The target, a DJ-1/PfpI domain-containing protein from Gammaproteobacteria: MFIKNDGLSIIDDFQNRINNTIPVSQVNIADYDAIFYPGGFGLLSDLNTNEDFAKLAATHYENGGILAAVCHGPAGLLPVKLSSGEPLLASKSVTAFTREEEIDYGTIDDIPFLLEESLARNAAKYTKVQPWQVFVIEDDRVITGQNPASAHAVGEAIIKWLTV

The starting binder, a nanobody: QVQLVETGGGLVQPGGSLRLSCTASGFPIEFSNMNWVRQAPGKGLEWLSSILWFFGVTLYADSVKGRFTISRDNAKNTLYLQMNSLQPDDTAVYFCAKEKGFFGDGVFAYWGQGTQVTVSS

In silico complex, binder last:
Amino acid sequence: MFIKNDGLSIIDDFQNRINNTIPVSQVNIADYDAIFYPGGFGLLSDLNTNEDFAKLAATHYENGGILAAVCHGPAGLLPVKLSSGEPLLASKSVTAFTREEEIDYGTIDDIPFLLEESLARNAAKYTKVQPWQVFVIEDDRVITGQNPASAHAVGEAIIKWLTV
Amino acid sequence: QVQLVETGGGLVQPGGSLRLSCTASGFPIEFSNMNWVRQAPGKGLEWLSSILWFFGVTLYADSVKGRFTISRDNAKNTLYLQMNSLQPDDTAVYFCAKEKGFFGDGVFAYWGQGTQVTVSS
Repeated sequence: MFIKNDGLSIIDDFQNRINNTIPVSQVNIADYDAIFYPGGFGLLSDLNTNEDFAKLAATHYENGGILAAVCHGPAGLLPVKLSSGEPLLASKSVTAFTREEEIDYGTIDDIPFLLEESLARNAAKYTKVQPWQVFVIEDDRVITGQNPASAHAVGEAIIKWLTV
Repeated sequence: QVQLVETGGGLVQPGGSLRLSCTASGFPIEFSNMNWVRQAPGKGLEWLSSILWFFGVTLYADSVKGRFTISRDNAKNTLYLQMNSLQPDDTAVYFCAKEKGFFGDGVFAYWGQGTQVTVSS
């Protein structure tokens, strides 16, 4: 999801974006201030390996943009490589949907890989709190939220960065 | 255990309105993608509307857009479908359904028993 700061409520912006989607090939990233990965374990199958979207996200980040993700959304950051060739996450502290939350939600046997383990191996630091508690990490314009309960706090962090 | 119970169906005249409720137990609807689906006599399942865990974003099938409104009350753990301008082809059994995950892929693992809506003059 691509976000432009135009003074509207972030919730109203999300509804408008969902209703008016465009193909990634038509996105001009210079028009947007933030990319938000909303989650869902479908991202574990598709977005974590999408090189075209990963390049778009890297360009956005290196131009000063915000990368935000919640729940399973941090999987979309795994393939992101900076212009130096270094993975974005290699220098970032992040959170994401936990093993305990996959078990509790009943999805542990349905996911193609465990996101917690992938982030623990590939990010500079993976941190978590108890299941379903609000938890957000902000690290140099990379904003990650652990679970669905954290989504509003991630949204507030985006707004804070856009209004500084 | 996940349980979904629909209420509010009935008989209504063309142009009329009904509000369906779906009371959920065993999980918080706030953190789930919730759906309304109907089955008309002798037909397959037709997806109507979703409300997503992600900021409560709503989606509608073209056949009901502008006439039906999905909503939820997270404190009551209850999903709603407000149906306006009902027509005879809206006659169906209406189900609420929950996805197993957060996926939004249209794969519904949990269903209510359904509630009958009949639109007839």

The site includes a largely hydrophobic patch around target Phe14, Ile18, Phe36 and Pro38, covered by the binder's CDR2 loop. CDR3 lies along target Gly40, Phe41, Cys71 and His72, while CDR1 meets Tyr105, Trp132 and Pro148. Numbering is sequential along each chain and follows no antibody scheme. All structures and binding effects here come from computation, not measurement.

## Candidate 1

Binder phenylalanine 31 goes to methionine, valine 57 to aspartate, glycine 101 to proline and phenylalanine 103 to alanine. In the starting design, the first reference, Phe31 contacts target Trp132, Val57 meets Ile18, Gly101 grazes Tyr105, and Phe103 covers Gly40 through Gly42.

This candidate is predicted to bind far more weakly than the reference. It cannot be placed reliably on the target, so lost hydrophobic contact is only a plausible cause.

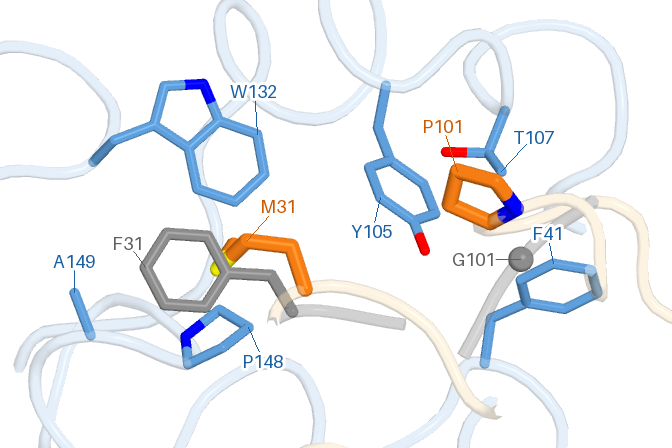
Phenylalanine 31 to methionine and glycine 101 to proline, overlaid on the reference pose, with old side chains gray, new ones orange, and target residues including Tyr105 and Trp132 blue. These views use one predicted model apiece and draw its polar contacts as dashes; the text counts only contacts that most of the models share.

## Candidate 2

Binder glycine 56 goes to asparagine and threonine 58 to glutamine. Gly56 has no lasting target contact, while Thr58 makes a backbone hydrogen bond to target Gln15.

Carrying these substitutions, the binder is expected to be much weaker than the reference. Its position is uncertain, so contacts cannot explain the drop.

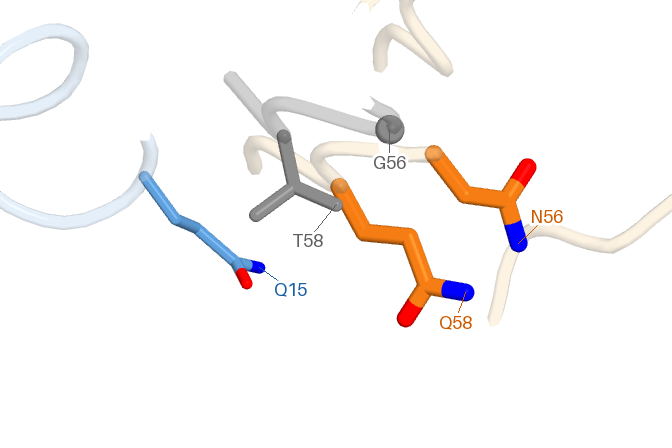
Threonine 58 to glutamine and glycine 56 to asparagine, near target Gln15.

## Candidate 3

Binder phenylalanine 31 goes to leucine and serine 32 to tyrosine. Phe31 rests against target Trp132, Pro148 and Ala149, and Ser32 brushes Tyr105.

Relative to the reference, the pair makes a poorer predicted binder. No dependable binding geometry emerges, and either substitution could be responsible.

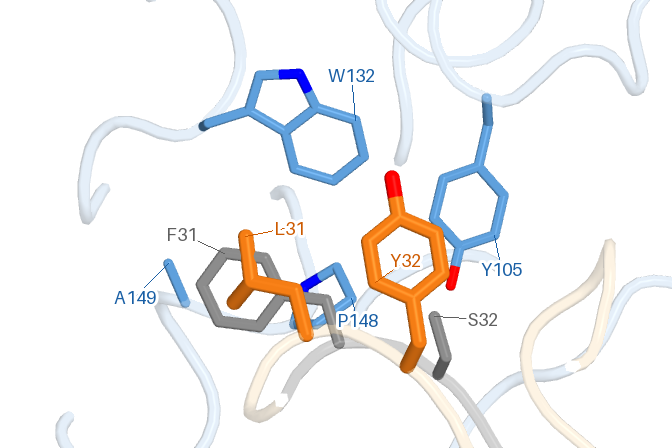
Phenylalanine 31 to leucine and serine 32 to tyrosine, near target Tyr105 and Trp132.

## Candidate 4

Binder valine 57 goes to leucine and glycine 104 to phenylalanine. Val57 touches target Ile18, and Gly104 has no consistent partner.

Modelling suggests better binding, and this candidate becomes the reference. Leu57 keeps target Ile18 and adds Phe14 and Gln15, while Phe104 makes no stable contact here. The longer leucine may cover the target helix more fully, though its effect is not isolated.

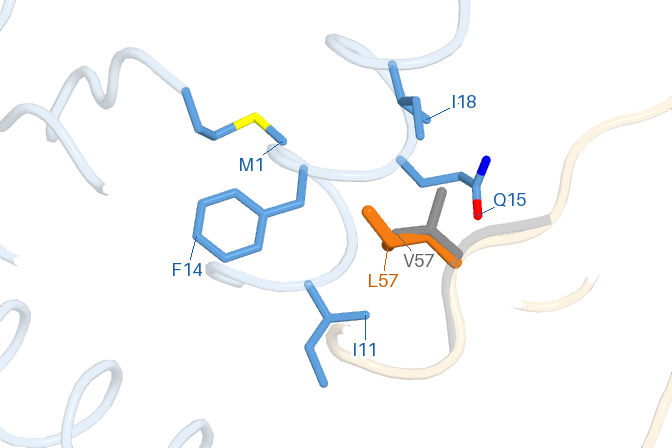
Valine 57 to leucine, near target Phe14, Gln15 and Ile18.

## Candidate 5

Binder phenylalanine 31 goes to tyrosine and phenylalanine 102 to leucine. Phe31 lies against target Trp132, Pro148 and Ala149, with a backbone hydrogen bond to Tyr105. Phe102 contacts target Cys71, His72, Phe97, Tyr105, Trp132 and Pro148.

The predicted hold on the target is tighter, and both substitutions carry forward. Tyr31 preserves the old contacts, while Leu102 gives up target Cys71 and Trp132. The contacts do not explain the gain.

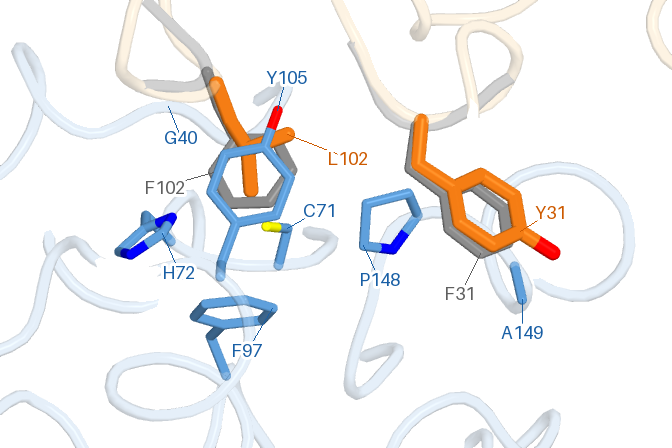
Phenylalanine 102 to leucine and phenylalanine 31 to tyrosine, near target His72, Tyr105 and Pro148.

## Candidate 6

Binder glycine 101 goes to arginine and leucine 102 back to phenylalanine. Gly101 skims target Phe41, Tyr105 and Thr107; Leu102 contacts His72, Phe97, Tyr105 and Pro148.

Predicted binding is down, so the reference stays. Arg101 leans on target Phe41 and Phe102 regains Cys71 and Trp132, but binder Lys100 loses its packing against target Asp110. The added bulk may displace the loop.

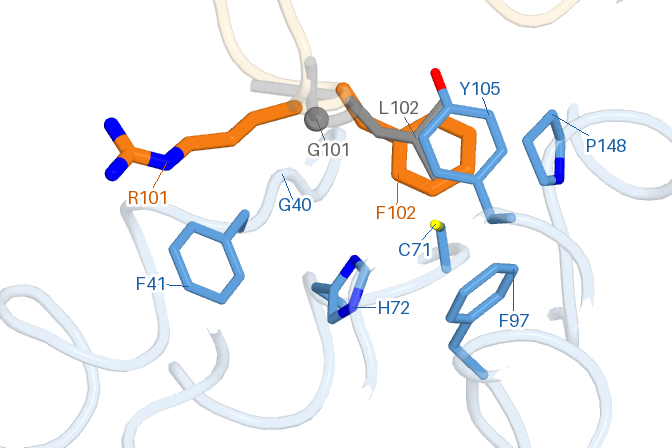
Leucine 102 to phenylalanine and glycine 101 to arginine, near target Phe41, Cys71 and His72.

## Candidate 7

Binder phenylalanine 55 goes to tryptophan and leucine 102 to aspartate. Phe55 sits among target Ile11, Phe14, Phe36, Ala151 and His152; Leu102's partners include Phe97 and Pro148.

This candidate is computed to bind far more weakly than the reference. Trp55 gains target Ile10 and Gly155 but loses Phe36. Asp102 hydrogen-bonds to target His72 and the Gly40 and Phe41 backbone, leaving Phe97 and Pro148. Those bonds may not repay the cost of burying a charge, or the larger ring may fit poorly.

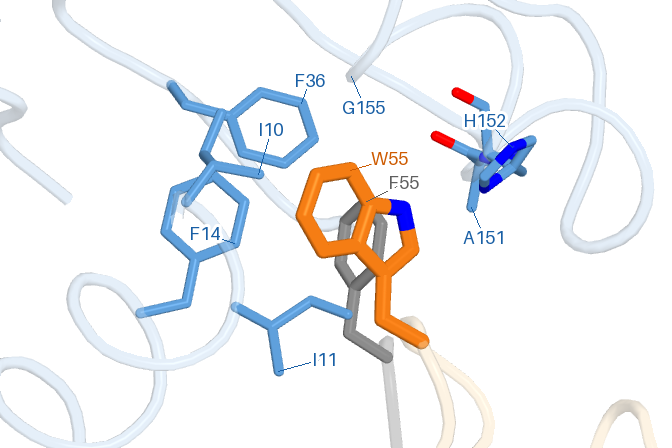
Phenylalanine 55 to tryptophan, near target Ile11, Phe14, Phe36 and Ala151.

## Candidate 8

Binder serine 32 goes to leucine, leucine 102 to proline, glycine 106 to arginine and alanine 109 to aspartate. Ser32 hydrogen-bonds to target Tyr105, and Leu102 contacts His72, Phe97, Tyr105 and Pro148. The other two have no regular partners.

With these substitutions, the binder is predicted to be stronger and becomes the reference. Leu32 lies against target Tyr105, and Pro102 against Cys71, His72 and Tyr105; Arg106 and Asp109 remain unengaged. Binder Phe27 now reaches target Tyr105 and Trp132, and binder Phe103 reaches target Leu44. Better nonpolar coverage of Tyr105 may contribute, but no single substitution can be credited.

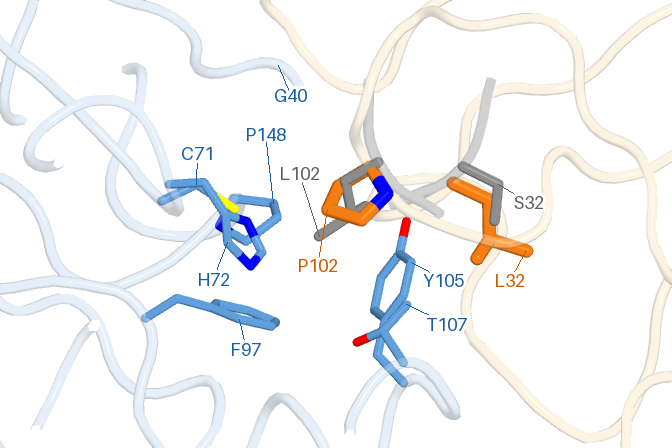
Leucine 102 to proline and serine 32 to leucine, near target Cys71, His72 and Tyr105.

## Candidate 9

Binder lysine 100 goes to serine and phenylalanine 103 to isoleucine. Lys100 forms a salt bridge with target Asp110, and Phe103 contacts Gly40, Phe41, Leu44, His72 and Thr107.

Against the reference, these changes make a much poorer binder in the model. The salt bridge disappears, and Ile103 reaches only target Gly40 through Gly42. Binder Phe104 also leaves target Pro38 and Gly39, which it touches in the reference. Lost charge pairing and lost packing probably both matter.

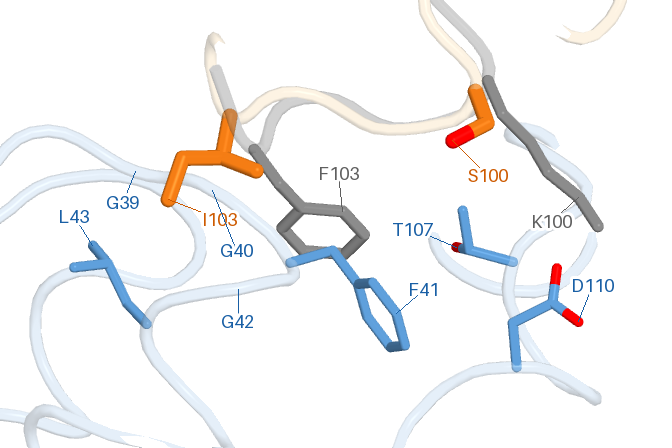
Phenylalanine 103 to isoleucine and lysine 100 to serine, near target Phe41 and Asp110.

## Candidate 10

Binder tyrosine 31 goes to arginine and phenylalanine 54 to isoleucine. Tyr31 contacts target Trp132, Pro148 and Ala149; Phe54 contacts Phe14, Phe36, Pro38 and Val70.

The calculation suggests far poorer binding than the reference. Arg31 loses target Pro148 and Ala149, Ile54 loses Phe14 and Val70, and binder Phe27 and Phe55 also shed contacts. The rings seem to fill space that their replacements cannot.

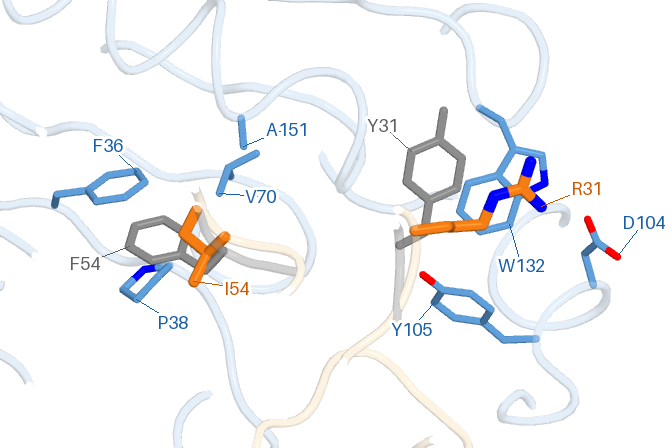
Phenylalanine 54 to isoleucine and tyrosine 31 to arginine, near target Phe36, Pro38 and Trp132.

## Candidate 11

Binder lysine 100 goes to arginine and phenylalanine 103 to isoleucine. Lys100 pairs with target Asp110, and Phe103's partners include Gly40, Phe41 and His72.

The modelled hold is looser than the reference's. Arg100 only grazes target Asp110, Ile103 keeps just Gly40, and binder Phe104 again disengages. The loss is smaller than in candidate 9, which differs only at position 100, so a positive charge there may help even without a salt bridge.

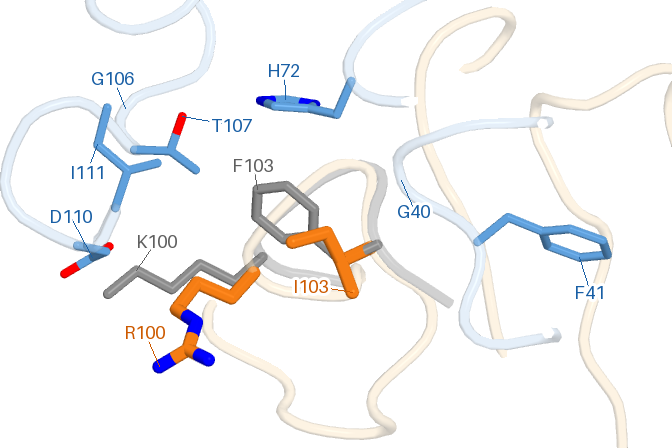
Phenylalanine 103 to isoleucine and lysine 100 to arginine, near target Gly40 and Asp110.

## Candidate 12

Binder proline 102 goes to glutamate and phenylalanine 103 to isoleucine. Pro102 touches target Cys71, His72 and Tyr105, while Phe103 extends to Phe41, Leu44 and Thr107.

Computed binding is down from the reference. Glu102 hydrogen-bonds to target His72 and the Gly40 backbone, but Ile103 meets only Gly40 and Gly42, and binder Lys100 and Phe104 lose packing. The new bonds apparently fail to offset these losses.

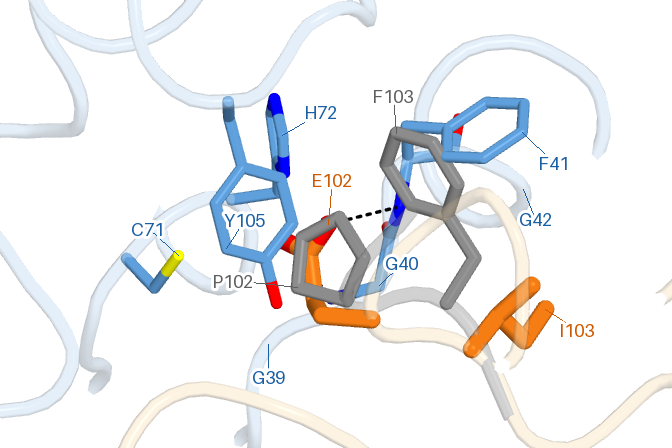
Proline 102 to glutamate and phenylalanine 103 to isoleucine, near target Gly40 and His72.

## Candidate 13

Binder tyrosine 31 goes to histidine and glycine 101 to alanine. Tyr31 covers target Trp132, Pro148 and Ala149, with a backbone hydrogen bond to Tyr105. Gly101 lightly touches target Tyr105 and Thr107.

This candidate is predicted to bind much more weakly than the reference. His31 retains only target Ala149, Ala101 presses on Tyr105, and binder Phe103 loses target Leu44. The smaller, more polar ring may cover too little, and the added methyl may crowd the interface.

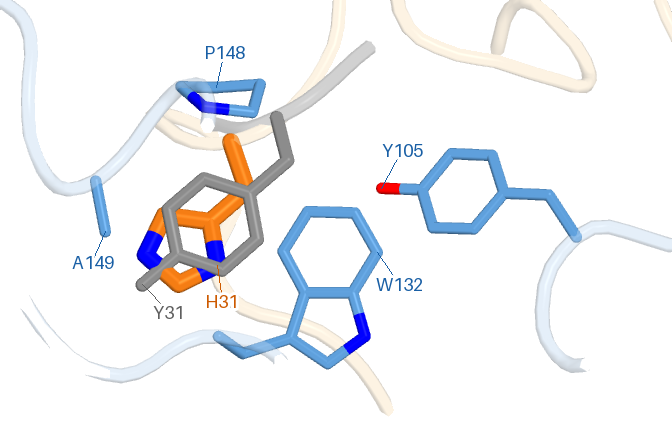
Tyrosine 31 to histidine, near target Tyr105, Trp132, Pro148 and Ala149.

## Candidate 14

Binder leucine 32 goes to glycine, phenylalanines 54 and 55 to leucine, and leucine 59 to valine. Leu32 contacts target Tyr105, both rings meet Phe14 and Phe36, and Leu59 touches Ile18.

Carrying all four, the binder is expected to be far weaker than the reference. Its placement is unresolved, but every substitution shrinks a nonpolar side chain, so reduced burial is a likely cause.

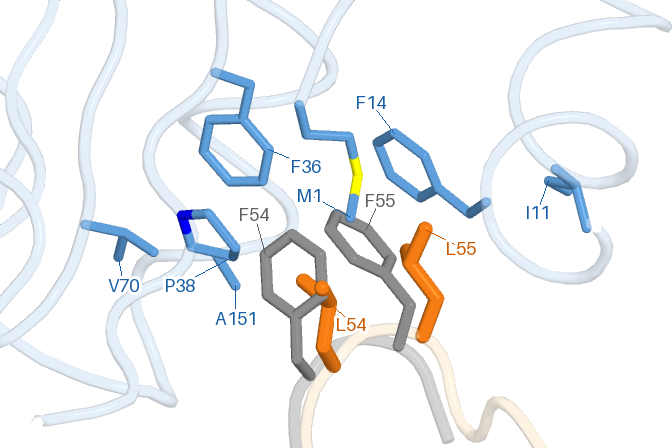
Phenylalanines 54 and 55 to leucine, near target Phe14, Phe36 and Pro38.

## Candidate 15

Binder leucine 57 goes to phenylalanine and phenylalanine 103 to aspartate. Leu57 contacts target Phe14, Gln15 and Ile18; Phe103 contacts Gly40, Phe41, Leu44, His72 and Thr107.

The pair makes a roughly equivalent predicted binder, and the reference stays. Phe57 trades target Ile18 for Ile11, and binder Thr58 loses a hydrogen bond to target Gln15. Asp103 hydrogen-bonds to target His72 and the Gly40 backbone, which may compensate for the missing ring.

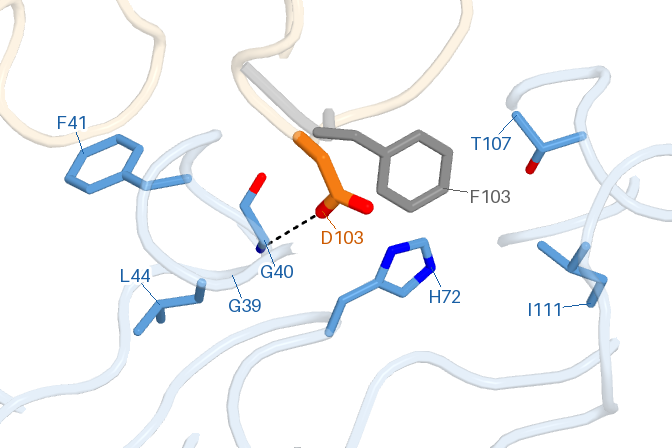
Phenylalanine 103 to aspartate, near target Gly40, Phe41 and His72.

## What the target wants

The best design is candidate 8, predicted to bind far better than the start: QVQLVETGGGLVQPGGSLRLSCTASGFPIEYLNMNWVRQAPGKGLEWLSSILWFFGLTLYADSVKGRFTISRDNAKNTLYLQMNSLQPDDTAVYFCAKEKGPFFDRVFDYWGQGTQVTVSS

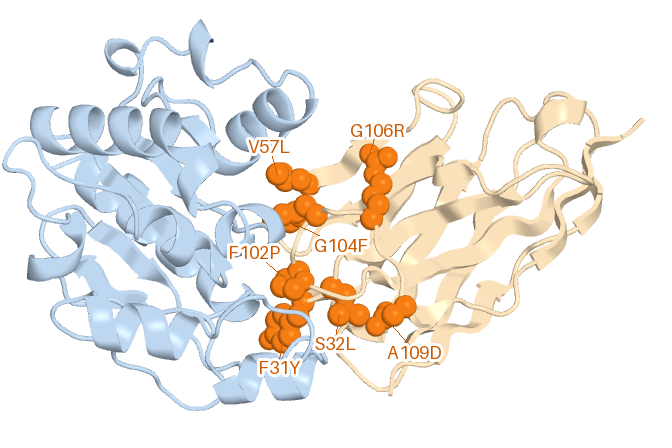
The final complex, with the target pale blue, the binder pale orange and side chains that differ from the start as orange spheres.

This binder accumulates Tyr31, Leu32, Leu57, Pro102, Phe104, Arg106 and Asp109. Because substitutions come in groups, preferences at single positions are inferences.

The predictions favor a broad hydrophobic CDR2 face: Trp53 (never varied), Phe54 and Phe55 over the patch around target Phe36 and Pro38, with Leu57 and Leu59 at target Ile18. In CDR1 they favor tyrosine or phenylalanine at 31 against target Trp132 and Pro148, and leucine at 32 against target Tyr105.

In CDR3 they favor lysine at 100 for target Asp110, glycine at 101, and a compact nonpolar residue at 102. Position 103 suits phenylalanine, although a hydrogen-bonding aspartate appears tolerated alongside Phe57. The predictions disfavor designs that shrink the CDR2 rings, replace binder Gly101, put an acid at 102 or put isoleucine at 103.